# Supplementary Note: Sequence Changes in an Antibody Fv Modelled Against a MoaD/ThiS Family Protein

## Target surface and starting design

The antibody Fv covered a mixed surface of the target, a MoaD/ThiS family protein from Gammaproteobacteria. Its center was oily, with A49, M55, I56, L74 and I77 lying close to the strand residues S51 and I52. Around this center ran a polar, largely acidic rim that included E17, D53, D63, D66 and E70, with R76 as a basic exception. Proteins of this family are typically small sulfur carriers with a ubiquitin-like fold.

Target sequence: MALVIFSSELQKFTGEERVEVSASTYRQLVDGILKRYPDMPPEEITEKAVSIDGMIIQDPLLDPVDENSEVHFLDRISGG

Starting design, heavy chain (HC) and light chain (LC): VH: DVQLQESGPGLVKPSQSLSLTCTVTGYSITSFNSWNWIRQFPGNELEWMGYISSSGRIGYNPSLKSRISITRDTSKNQFFLQLNPVTTEDTATYYCARLSVTPDDEDYWGQGTLVTVSA VL: DIKMTQSPSLMSASPGEKVTMTCSASSSVDYAYWYQQKPRSSPKPWIYLTSELASGVPARFSGSGSGTSYSLTISSMEAEDAATYYCQQIYNNSATFGAGTKLEIK

In silico complex, binder last:
């Protein structure tokens, strides 16, 4: 399972810093997160920057997420 | 305590292959992070060469793509750089590093190893 | 492929002066990263995510910027701040460094 690390803004909806999620793409990962935290508005997470295994991914959609991937959602500074 | 140590030949002839090993202690390379090779030329320019992730995903600098290979041996907790063929322009200090995306985690860098490419 | 261009390549500052150096990306990025390097040492992470100081970095340092334009500022120069500073982006399976700004004490 991939390890997901939430930004401070997202933790307001998750109540936790980290969770493991089973997914093979970014889209599946986000869908799994939204199912687990139904009070999270979808735009809160889809508007975040994301890193997968140490690389920030511009416009992620079907980008692969592997078993043991580390996925960070990052609060944007501007222009997100 | 996490430590990274580069090893390999310090002298390589042009047209041959450069092979380096990074040995990691105190942390598993299959745990969540990316494992990088970075080199610094004699003029102090830094070049990110590529990475291998905890899951085995590989990414290469496009300028090196035809010459570079990064692999790992998870049973020895090591990852490797191969650059083939080399020229004198590949003379540099080579670092292996675990890079962090946020300040909450620590970066770990090896001390670097000088590789001279000379006839 | 995103190129990071640093300016100036070399600068001097007296103790107490405000120092600003810049980094320009060839395409928009969300963040810049900064490293400090002194002679005979590996680079040290200095600023993450444009503006978040690494552990142990003095509060006189700050980072700012967005899009294609980023800067590192020292509010009051100290002799220990003399070093080479590198900016970096880590976008789309690439990690590109700038050529560095060498900061000297004068």
């Amino acid at each position: 399972m991939a390890l997901v690390i939430f930004s401070s803004e997202l933790q307001k909806f998750t109540g936790e810093e980290r969770v493991e999620v089973s997914a093979s793409t970014y889209r599946q990962l986000v869908d799994g997160i939204l199912k687990r935290y139904p009070d999270m508005p979808p735009e809160e997470i889809t508007e975040k920057a994301v890193s997968i295994d140490g690389m920030i991914i511009q416009d992620p959609l079907l980008d692969p997420v592997d078993e043991n991937s580390e996925v960070h959602f990052l609060d944007r500074i501007s222009g997100g | 305590d996490v430590q990274l140590q580069e090893s390999g030949p310090g002298l390589v002839k042009p047209s041959q292959s450069l092979s380096l090993t990074c040995t990691v202690t105190g942390y598993s390379i299959t745990s969540f992070n990316s494992w990088n090779w970075i080199r610094q030329f004699p003029g102090n320019e830094l070049e990110w060469m590529g990475y291998i992730s905890s899951s085995g995903r590989i990414g290469y600098n496009p300028s090196l793509k035809s010459r570079i290979s990064i692999t790992r041996d998870t049973s020895k907790n090591q990852f490797f750089l191969q650059l083939n063929p080399v020229t004198t322009e590949d003379t540099a200090t080579y670092y292996c590093a675990r890079l962090s995306v946020t300040p909450d985690d620590e970066d770990y860098w090896g001390q670097g190893t000088l590789v001279t490419v000379s006839a | 492929d995103i190129k990071m261009t640093q300016s100036p390549s070399l600068m001097s500052a007296s103790p107490g002066e405000k120092v600003t150096m810049t980094c320009s990306a060839s395409s928009s990025v969300d963040y810049a990263y900064w490293y400090q390097q002194k002679p005979r040492s590996s680079p040290k992470p200095w600023i993450y995510l444009t503006s978040e100081l690494a552990s142990g970095v003095p509060a006189r340092f700050s980072g700012s910027g967005s899009g294609t334009s980023y800067s590192l500022t020292i509010s009051s120069m100290e002799a220990e701040d003399a070093a080479t500073y590198y900016c970096q982006q880590i976008y789309n399976n690439s990690a590109t460094f700038g050529a560095g700004t060498k900061l000297e004490i004068k």

Residues are numbered sequentially along each chain, not by an antibody scheme. Structures and binding effects alike were computed, the effects by scoring modelled interfaces; nothing was measured.

In the starting model, HC Y51 lay against target M55, and HC R57 formed salt bridges with target D53 and D66. LC Y31 sat among target A49, I56, L74 and I77, while LC I90 and Y91 covered target I56. LC D30 paired with target R76. Less comfortably, HC D104 and D105 lay near target E17 and E70, which carry the same charge. Each candidate below was compared with the working design, meaning the best design up to that point.

## 1. HC Y51G + LC Y31N

Candidate 1 combined Y51G in CDR-H2 with Y31N in CDR-L1, and was strongly disfavored by the calculation. In the working design, HC Y51 covered target M55. LC Y31 filled the space between target A49, I56, L74 and I77, and its side chain hydrogen-bonded to the backbone of target D75. Neither replacement could be placed reliably, so their new contacts are unknown. A likely reason is the loss of two large aromatic side chains from an oily surface, although the pair does not show which loss mattered more. The working design was unchanged.

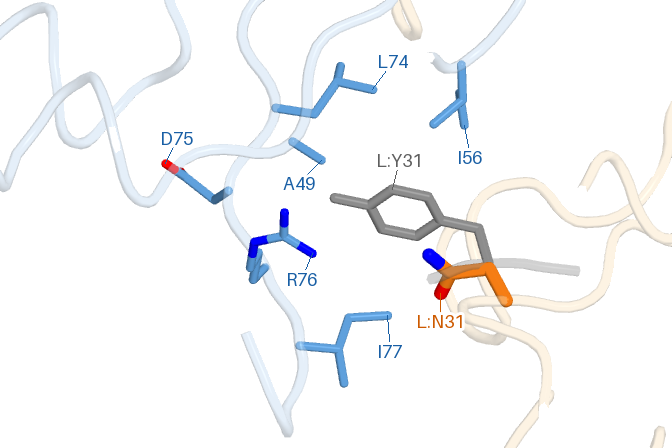
Close-up of LC Y31N laid onto the earlier design's pose, with the old side chain in gray, the new one in orange and target residues A49, I56, L74, D75, R76 and I77 in blue. Only one of the repeated predictions is pictured each time, with dashes for its possible hydrogen bonds; the discussion ignores those that don't recur across predictions.

## 2. HC N33H + HC G56R

Candidate 2 paired N33H in CDR-H1 with G56R in CDR-H2. The calculation favored it, and both substitutions were carried forward. Residue 33 only grazed target E70 before and after, and residue 56 had no steady target contact in either form. Nearby, HC S53 and S55 gained hydrogen bonds to target D53, and S55 came to rest on target N68, while HC R57 lost its salt bridges with target D53 and D66. The added positive charge of R56 may suit the acidic rim at longer range, but the contacts do not prove this or separate the two substitutions.

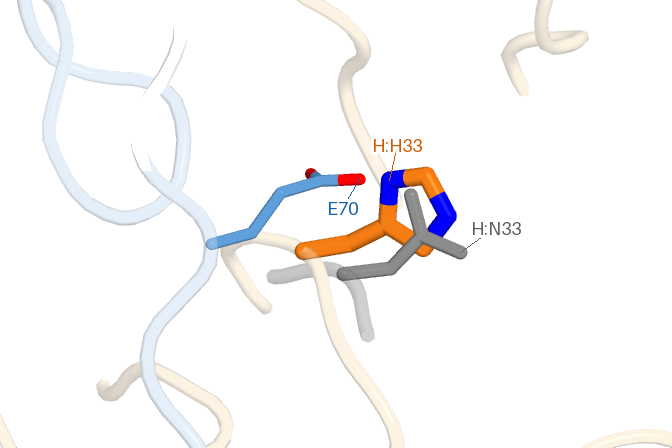
Close-up of HC N33H, with target residue E70.

## 3. HC S100T

Candidate 3 carried S100T in CDR-H3, and its predicted affinity was essentially unchanged. Neither serine nor threonine made a steady contact with the target. An extra methyl group at a position that does not reach the target would be expected to matter little. The working design kept S100.

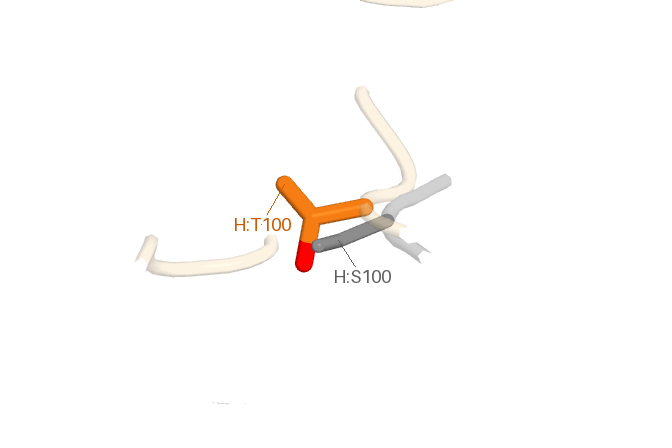
Close-up of HC S100T; no target residue is close enough to be drawn.

## 4. LC S94T

Candidate 4 introduced S94T in CDR-L3, a substitution expected to enhance affinity, and it was carried forward. Both the old and the new side chain only skimmed target M55. Next to it, the backbone of LC N93 gained a hydrogen bond with the backbone of target I56, whereas the side chain of LC N92 lost one to the backbone of target Q58. This exchange does not clearly account for the improvement.

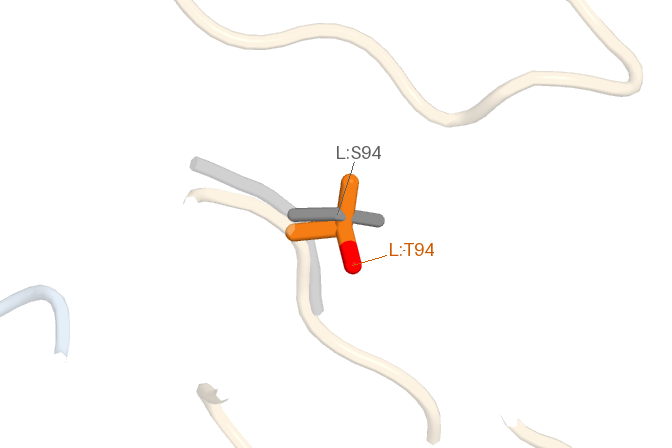
Close-up of LC S94T; no target residue is close enough to be drawn.

## 5. HC S100T

Candidate 5 placed S100T in the updated working design, and the calculation again found no meaningful difference. Residue 100 still had no steady target contact in either form, which is consistent with a position that tolerates this small change. Serine was retained.

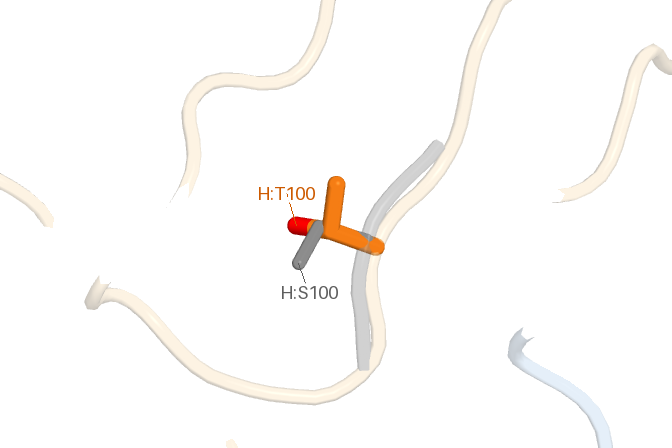
Close-up of HC S100T in the updated design; no target residue is close enough to be drawn.

## 6. HC S34E + LC T50R

Candidate 6 joined S34E in CDR-H1 to T50R in CDR-L2, and was expected to reduce affinity greatly. HC S34 had lain at the edge of target D53, and LC T50 had rested on target I77. The model gave no reliable placement for either new side chain. Glutamate beside target D53 would bring two negative charges together, a plausible source of trouble, but the contribution of T50R cannot be separated. Neither substitution was kept.

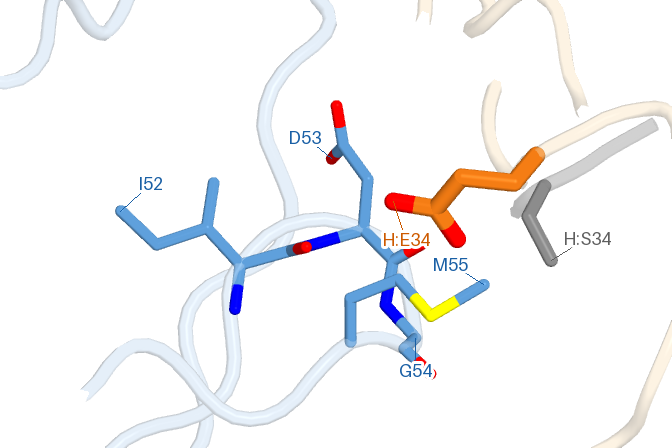
Close-up of HC S34E laid onto the earlier design's pose, with target residues I52, D53, G54 and M55.

## 7. HC R57Y + LC L49I

Candidate 7 combined R57Y in CDR-H2 with L49I in CDR-L2; the calculation disfavored it by a large margin. In the working design, HC R57 lay against target I52 and formed a salt bridge with target D63. Y57 rested on target P64 instead, without a charge to pair. LC L49 had covered target L74, whereas I49 made only slight contact with target L74 and I77. The lost charge pairing on an acidic rim is a reasonable explanation, though L49I may have contributed. The working design stood.

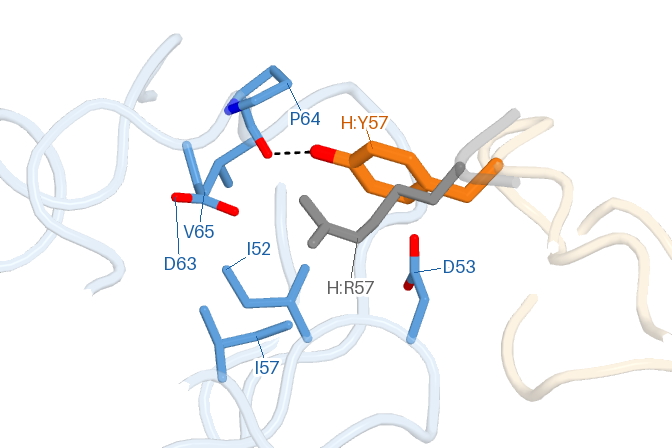
Close-up of HC R57Y, with target residues I52, D53, I57, D63, P64 and V65.

## 8. LC Y91I

Candidate 8 tested Y91I in CDR-L3 alone, and this substitution was expected to reduce affinity. Both side chains touched target I56 and Q58, so the loss was not one of contact partners. Elsewhere, HC S55 left target N68, and the backbone bond between LC N93 and target I56 disappeared, while LC N92 regained a side-chain bond to the backbone of target Q58. Isoleucine is smaller than tyrosine and lacks its aromatic ring, so it may cover these residues less well. Y91 was retained.

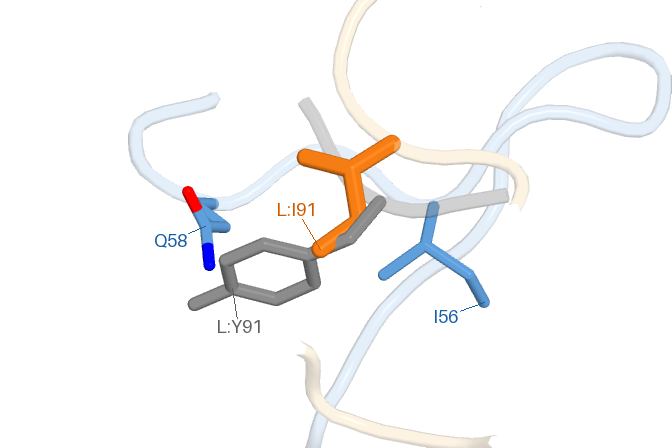
Close-up of LC Y91I, with target residues I56 and Q58.

## 9. HC Y51V + HC T102L

Candidate 9 brought together Y51V in CDR-H2 and T102L in CDR-H3, and fell far below the working design in predicted affinity. V51 still touched target M55, and L102 rested on target H72, where T102 had made only marginal contact with target H72 and L74. Against this, the backbone of HC T30 lost its bond to target N68, HC F32 left target S69, and HC S53 lost its bond to target D53. Valine offers M55 less surface than tyrosine, which may explain part of the result. Neither change was adopted.

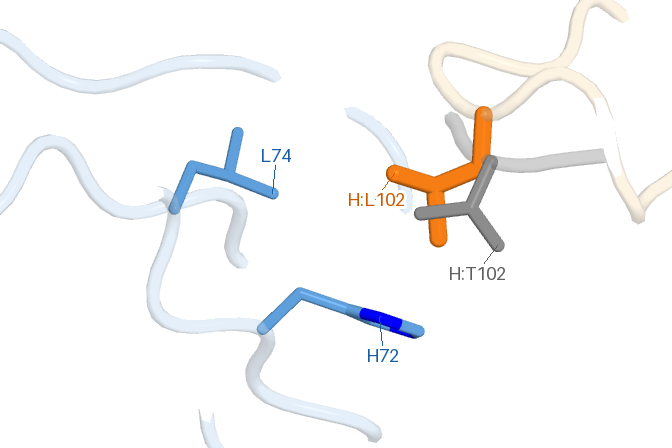
Close-up of HC T102L, with target residues H72 and L74.

## 10. HC D107G + LC I90L

Candidate 10 contained D107G in CDR-H3 and I90L in CDR-L3. It was favored by the calculation, and both substitutions entered the working design. HC residue 107 had no steady target contact in either form. LC L90 stayed against target M55 and I56, as I90 had, but its backbone bond with I56 was no longer present. HC S34 now also rested on target M55. Removing the negative charge of D107 might ease repulsion from the acidic rim, but the contacts leave the gain largely unexplained and do not divide it between the two substitutions.

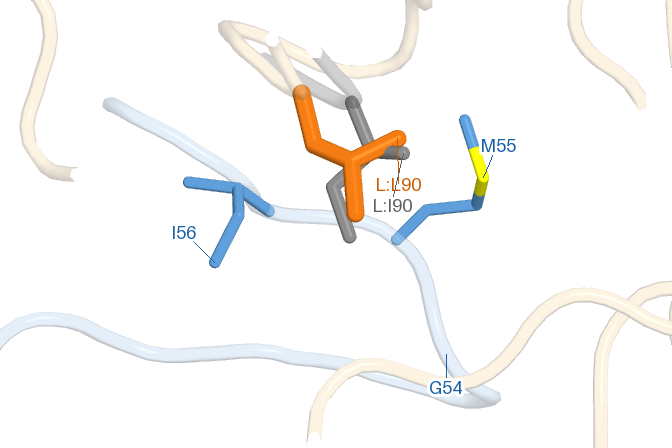
Close-up of LC I90L, with target residues G54, M55 and I56.

## 11. HC S53P + LC D30F

Candidate 11 united S53P in CDR-H2 with D30F in CDR-L1, and the calculation disfavored it. HC S53 had both touched and hydrogen-bonded to target D53; P53 kept only the touch. LC D30 had formed a salt bridge with target R76, whereas F30 lay against target A49, I56 and R76. The new oily contact apparently did not repay the lost polar and charged interactions, but the two effects remain entangled. S53 and D30 stayed.

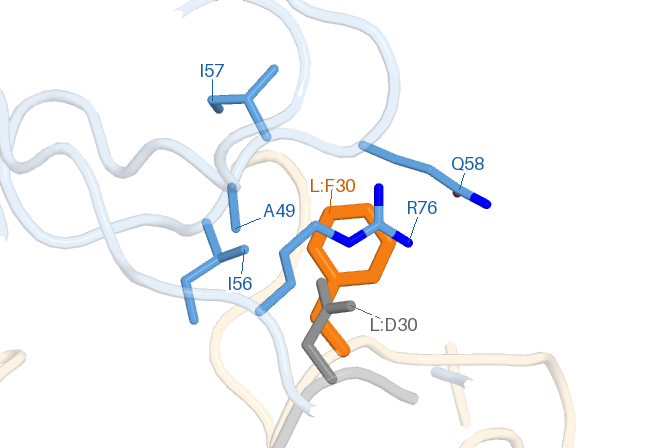
Close-up of LC D30F, with target residues A49, I56, I57, Q58 and R76.

## 12. HC Y51L + HC T102R

Candidate 12 coupled Y51L in CDR-H2 with T102R in CDR-H3, and a large loss of affinity was predicted. This came despite new contacts from R102: a salt bridge with target E17, a side-chain bond to the backbone of target F6, and contact with target I5, H72 and L74. L51 still rested on target M55. Meanwhile, HC S34 lost its backbone bond with target D53 and its contact with M55, and HC R57 left target I52. Losing the aromatic ring at position 51 may have outweighed the gains, although R102 cannot be cleared of blame. The working design was unaltered.

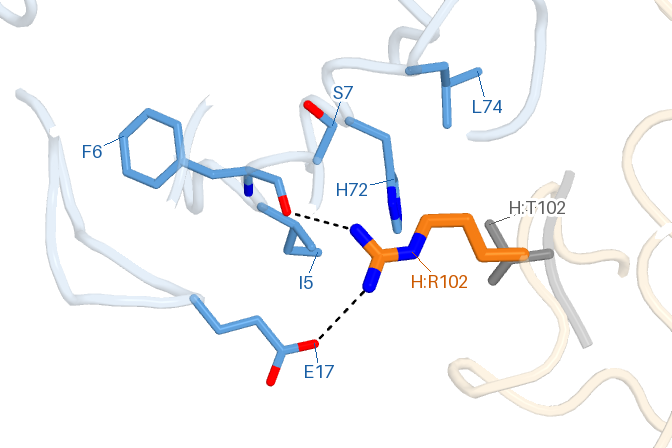
Close-up of HC T102R, with target residues I5, F6, S7, E17, H72 and L74.

## 13. LC Y91P

Candidate 13 changed only LC Y91, to proline, and was strongly disfavored by the calculation. Y91 had rested on target Q58; P91 made only faint contact with target M55 and I56. The neighboring LC N93 lost its backbone bond with target I56 and its contact with target I57. Proline is small and non-aromatic, so it probably could not replace the surface that tyrosine supplied. Y91 remained.

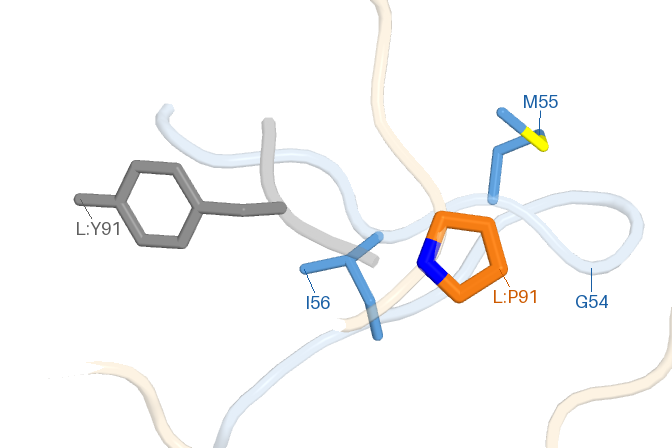
Close-up of LC Y91P, with the old binder laid onto the new pose and target residues G54, M55 and I56.

## 14. HC S31M + HC S55T

Candidate 14 comprised S31M in CDR-H1 and S55T in CDR-H2, and was expected to reduce affinity sharply. Residue 31 brushed target N68 in both forms. HC S55 had hydrogen-bonded to target D53 and lain against target N68 and S69, but T55 kept only weak contact with this area. HC S53 also lost its contact with target D53, although HC S54 gained a bond there. Since threonine keeps the hydroxyl group, its added bulk is a plausible problem; a contribution from M31 cannot be excluded. Both serines were kept.

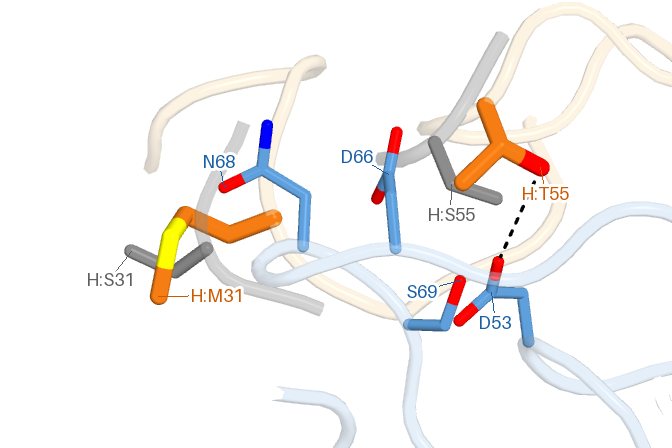
Close-up of HC S55T and HC S31M, with target residues D53, D66, N68 and S69.

## 15. LC L90F

Candidate 15 made the single substitution L90F in CDR-L3, which the calculation disfavored. Phenylalanine still rested on target M55 and I56, just as leucine had. At the edges, HC F32 left target N68, and HC V101 moved from target H72 to I56. The larger, flat ring may fit this spot less well than leucine, though the direct contacts alone do not show why. L90 was retained.

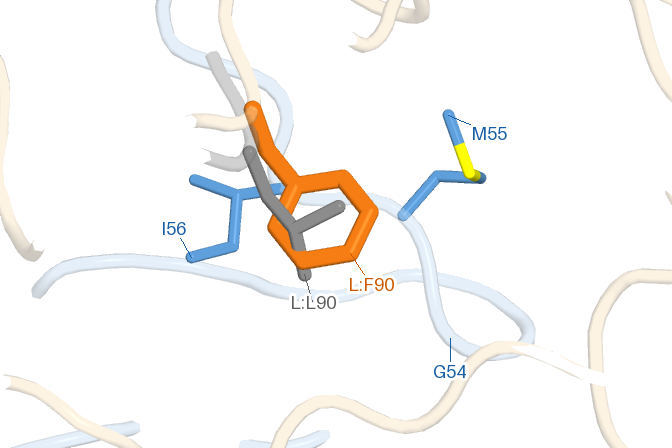
Close-up of LC L90F, with target residues G54, M55 and I56.

## 16. HC S34T + LC D30E

Candidate 16 linked S34T in CDR-H1 with D30E in CDR-L1, and the calculation placed it far behind the working design. E30 preserved the salt bridge with target R76. HC S34, however, had shared a backbone bond with target D53 and touched target M55, while T34 touched only target G54. LC N93 also lost its backbone bond with target I56. The extra bulk at HC 34 may have disturbed a close fit, but the longer side chain at LC 30 was not tested separately. Neither change was carried forward.

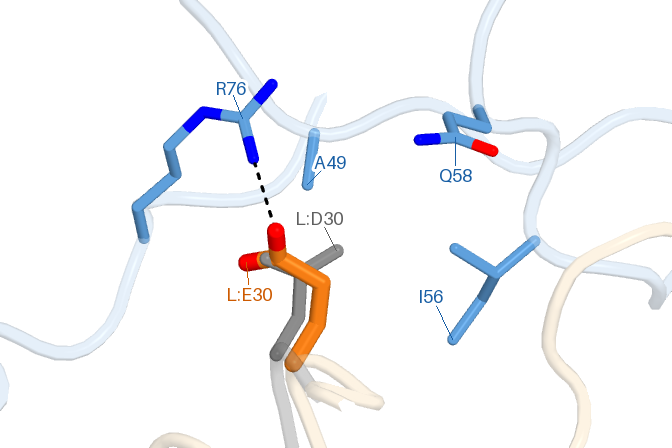
Close-up of LC D30E, with target residues A49, I56, Q58 and R76.

## 17. HC F32H + LC Y91T

Candidate 17 combined F32H in CDR-H1 with Y91T in CDR-L3, and a plain reduction in affinity was expected. HC F32 had spread over target L3, N68, S69 and E70; H32 reached only L3 and E70. LC T91 still touched target Q58, as Y91 had, and LC L90 gained a backbone bond with target I56. Both replacements are smaller than the originals, which could reduce coverage, but their effects cannot be told apart. The working design kept F32 and Y91.

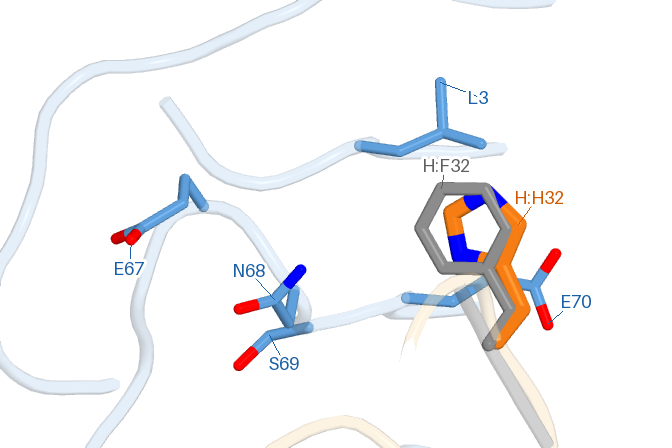
Close-up of HC F32H, with target residues L3, E67, N68, S69 and E70.

## Final design

The best design was candidate 10, which carried HC N33H, G56R and D107G with LC S94T and I90L. Its predicted affinity was far better than that of the starting design.

Final design, heavy and light chains: VH: DVQLQESGPGLVKPSQSLSLTCTVTGYSITSFHSWNWIRQFPGNELEWMGYISSSRRIGYNPSLKSRISITRDTSKNQFFLQLNPVTTEDTATYYCARLSVTPDDEGYWGQGTLVTVSA VL: DIKMTQSPSLMSASPGEKVTMTCSASSSVDYAYWYQQKPRSSPKPWIYLTSELASGVPARFSGSGSGTSYSLTISSMEAEDAATYYCQQLYNNTATFGAGTKLEIK

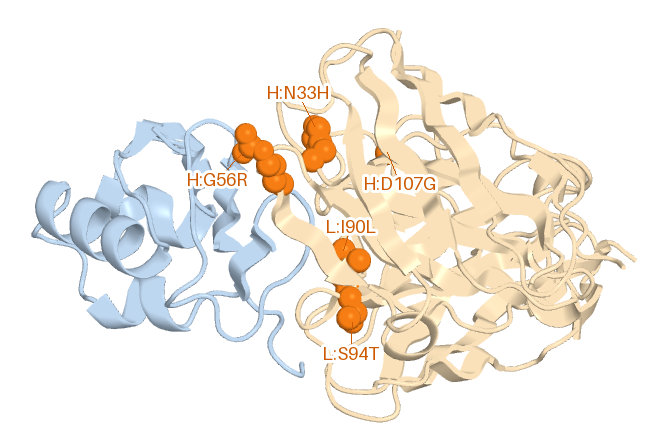
The whole final complex, with the target in pale blue, the binder in pale orange and the side chains that differ from the start as orange spheres.

## What this target wants from a binder

The predictions favored large aromatic side chains over the oily center. LC Y91 had the clearest support: isoleucine and proline were each disfavored alone, and threonine was disfavored in a pair. HC Y51 opposite target M55 looked equally important, since glycine, valine and leucine all accompanied large losses, but always beside a second substitution. LC Y31 and HC F32 probably belong in this group, on the evidence of one paired test each. At LC 90, leucine was preferred to phenylalanine, while its advantage over isoleucine was seen only together with D107G.

Toward the acidic rim, the predictions favored positive or small polar side chains. HC R57 was best left as arginine, and HC S34, S53 and S55 as serine, though every test of these positions was paired. Added bulk at HC 34 or 55 and a negative charge at HC 34 are best avoided. LC D30 suited target R76; keeping the charge with glutamate did not rescue its paired candidate.

Contact alone was a poor guide. R102 gained several contacts in a strongly disfavored candidate, while HC G56R, HC D107G and LC S94T belonged to favored ones with little or no direct contact of their own. HC S100 tolerated threonine without benefit. HC D104 and D105, still close to target acids, were never varied and remain an open question.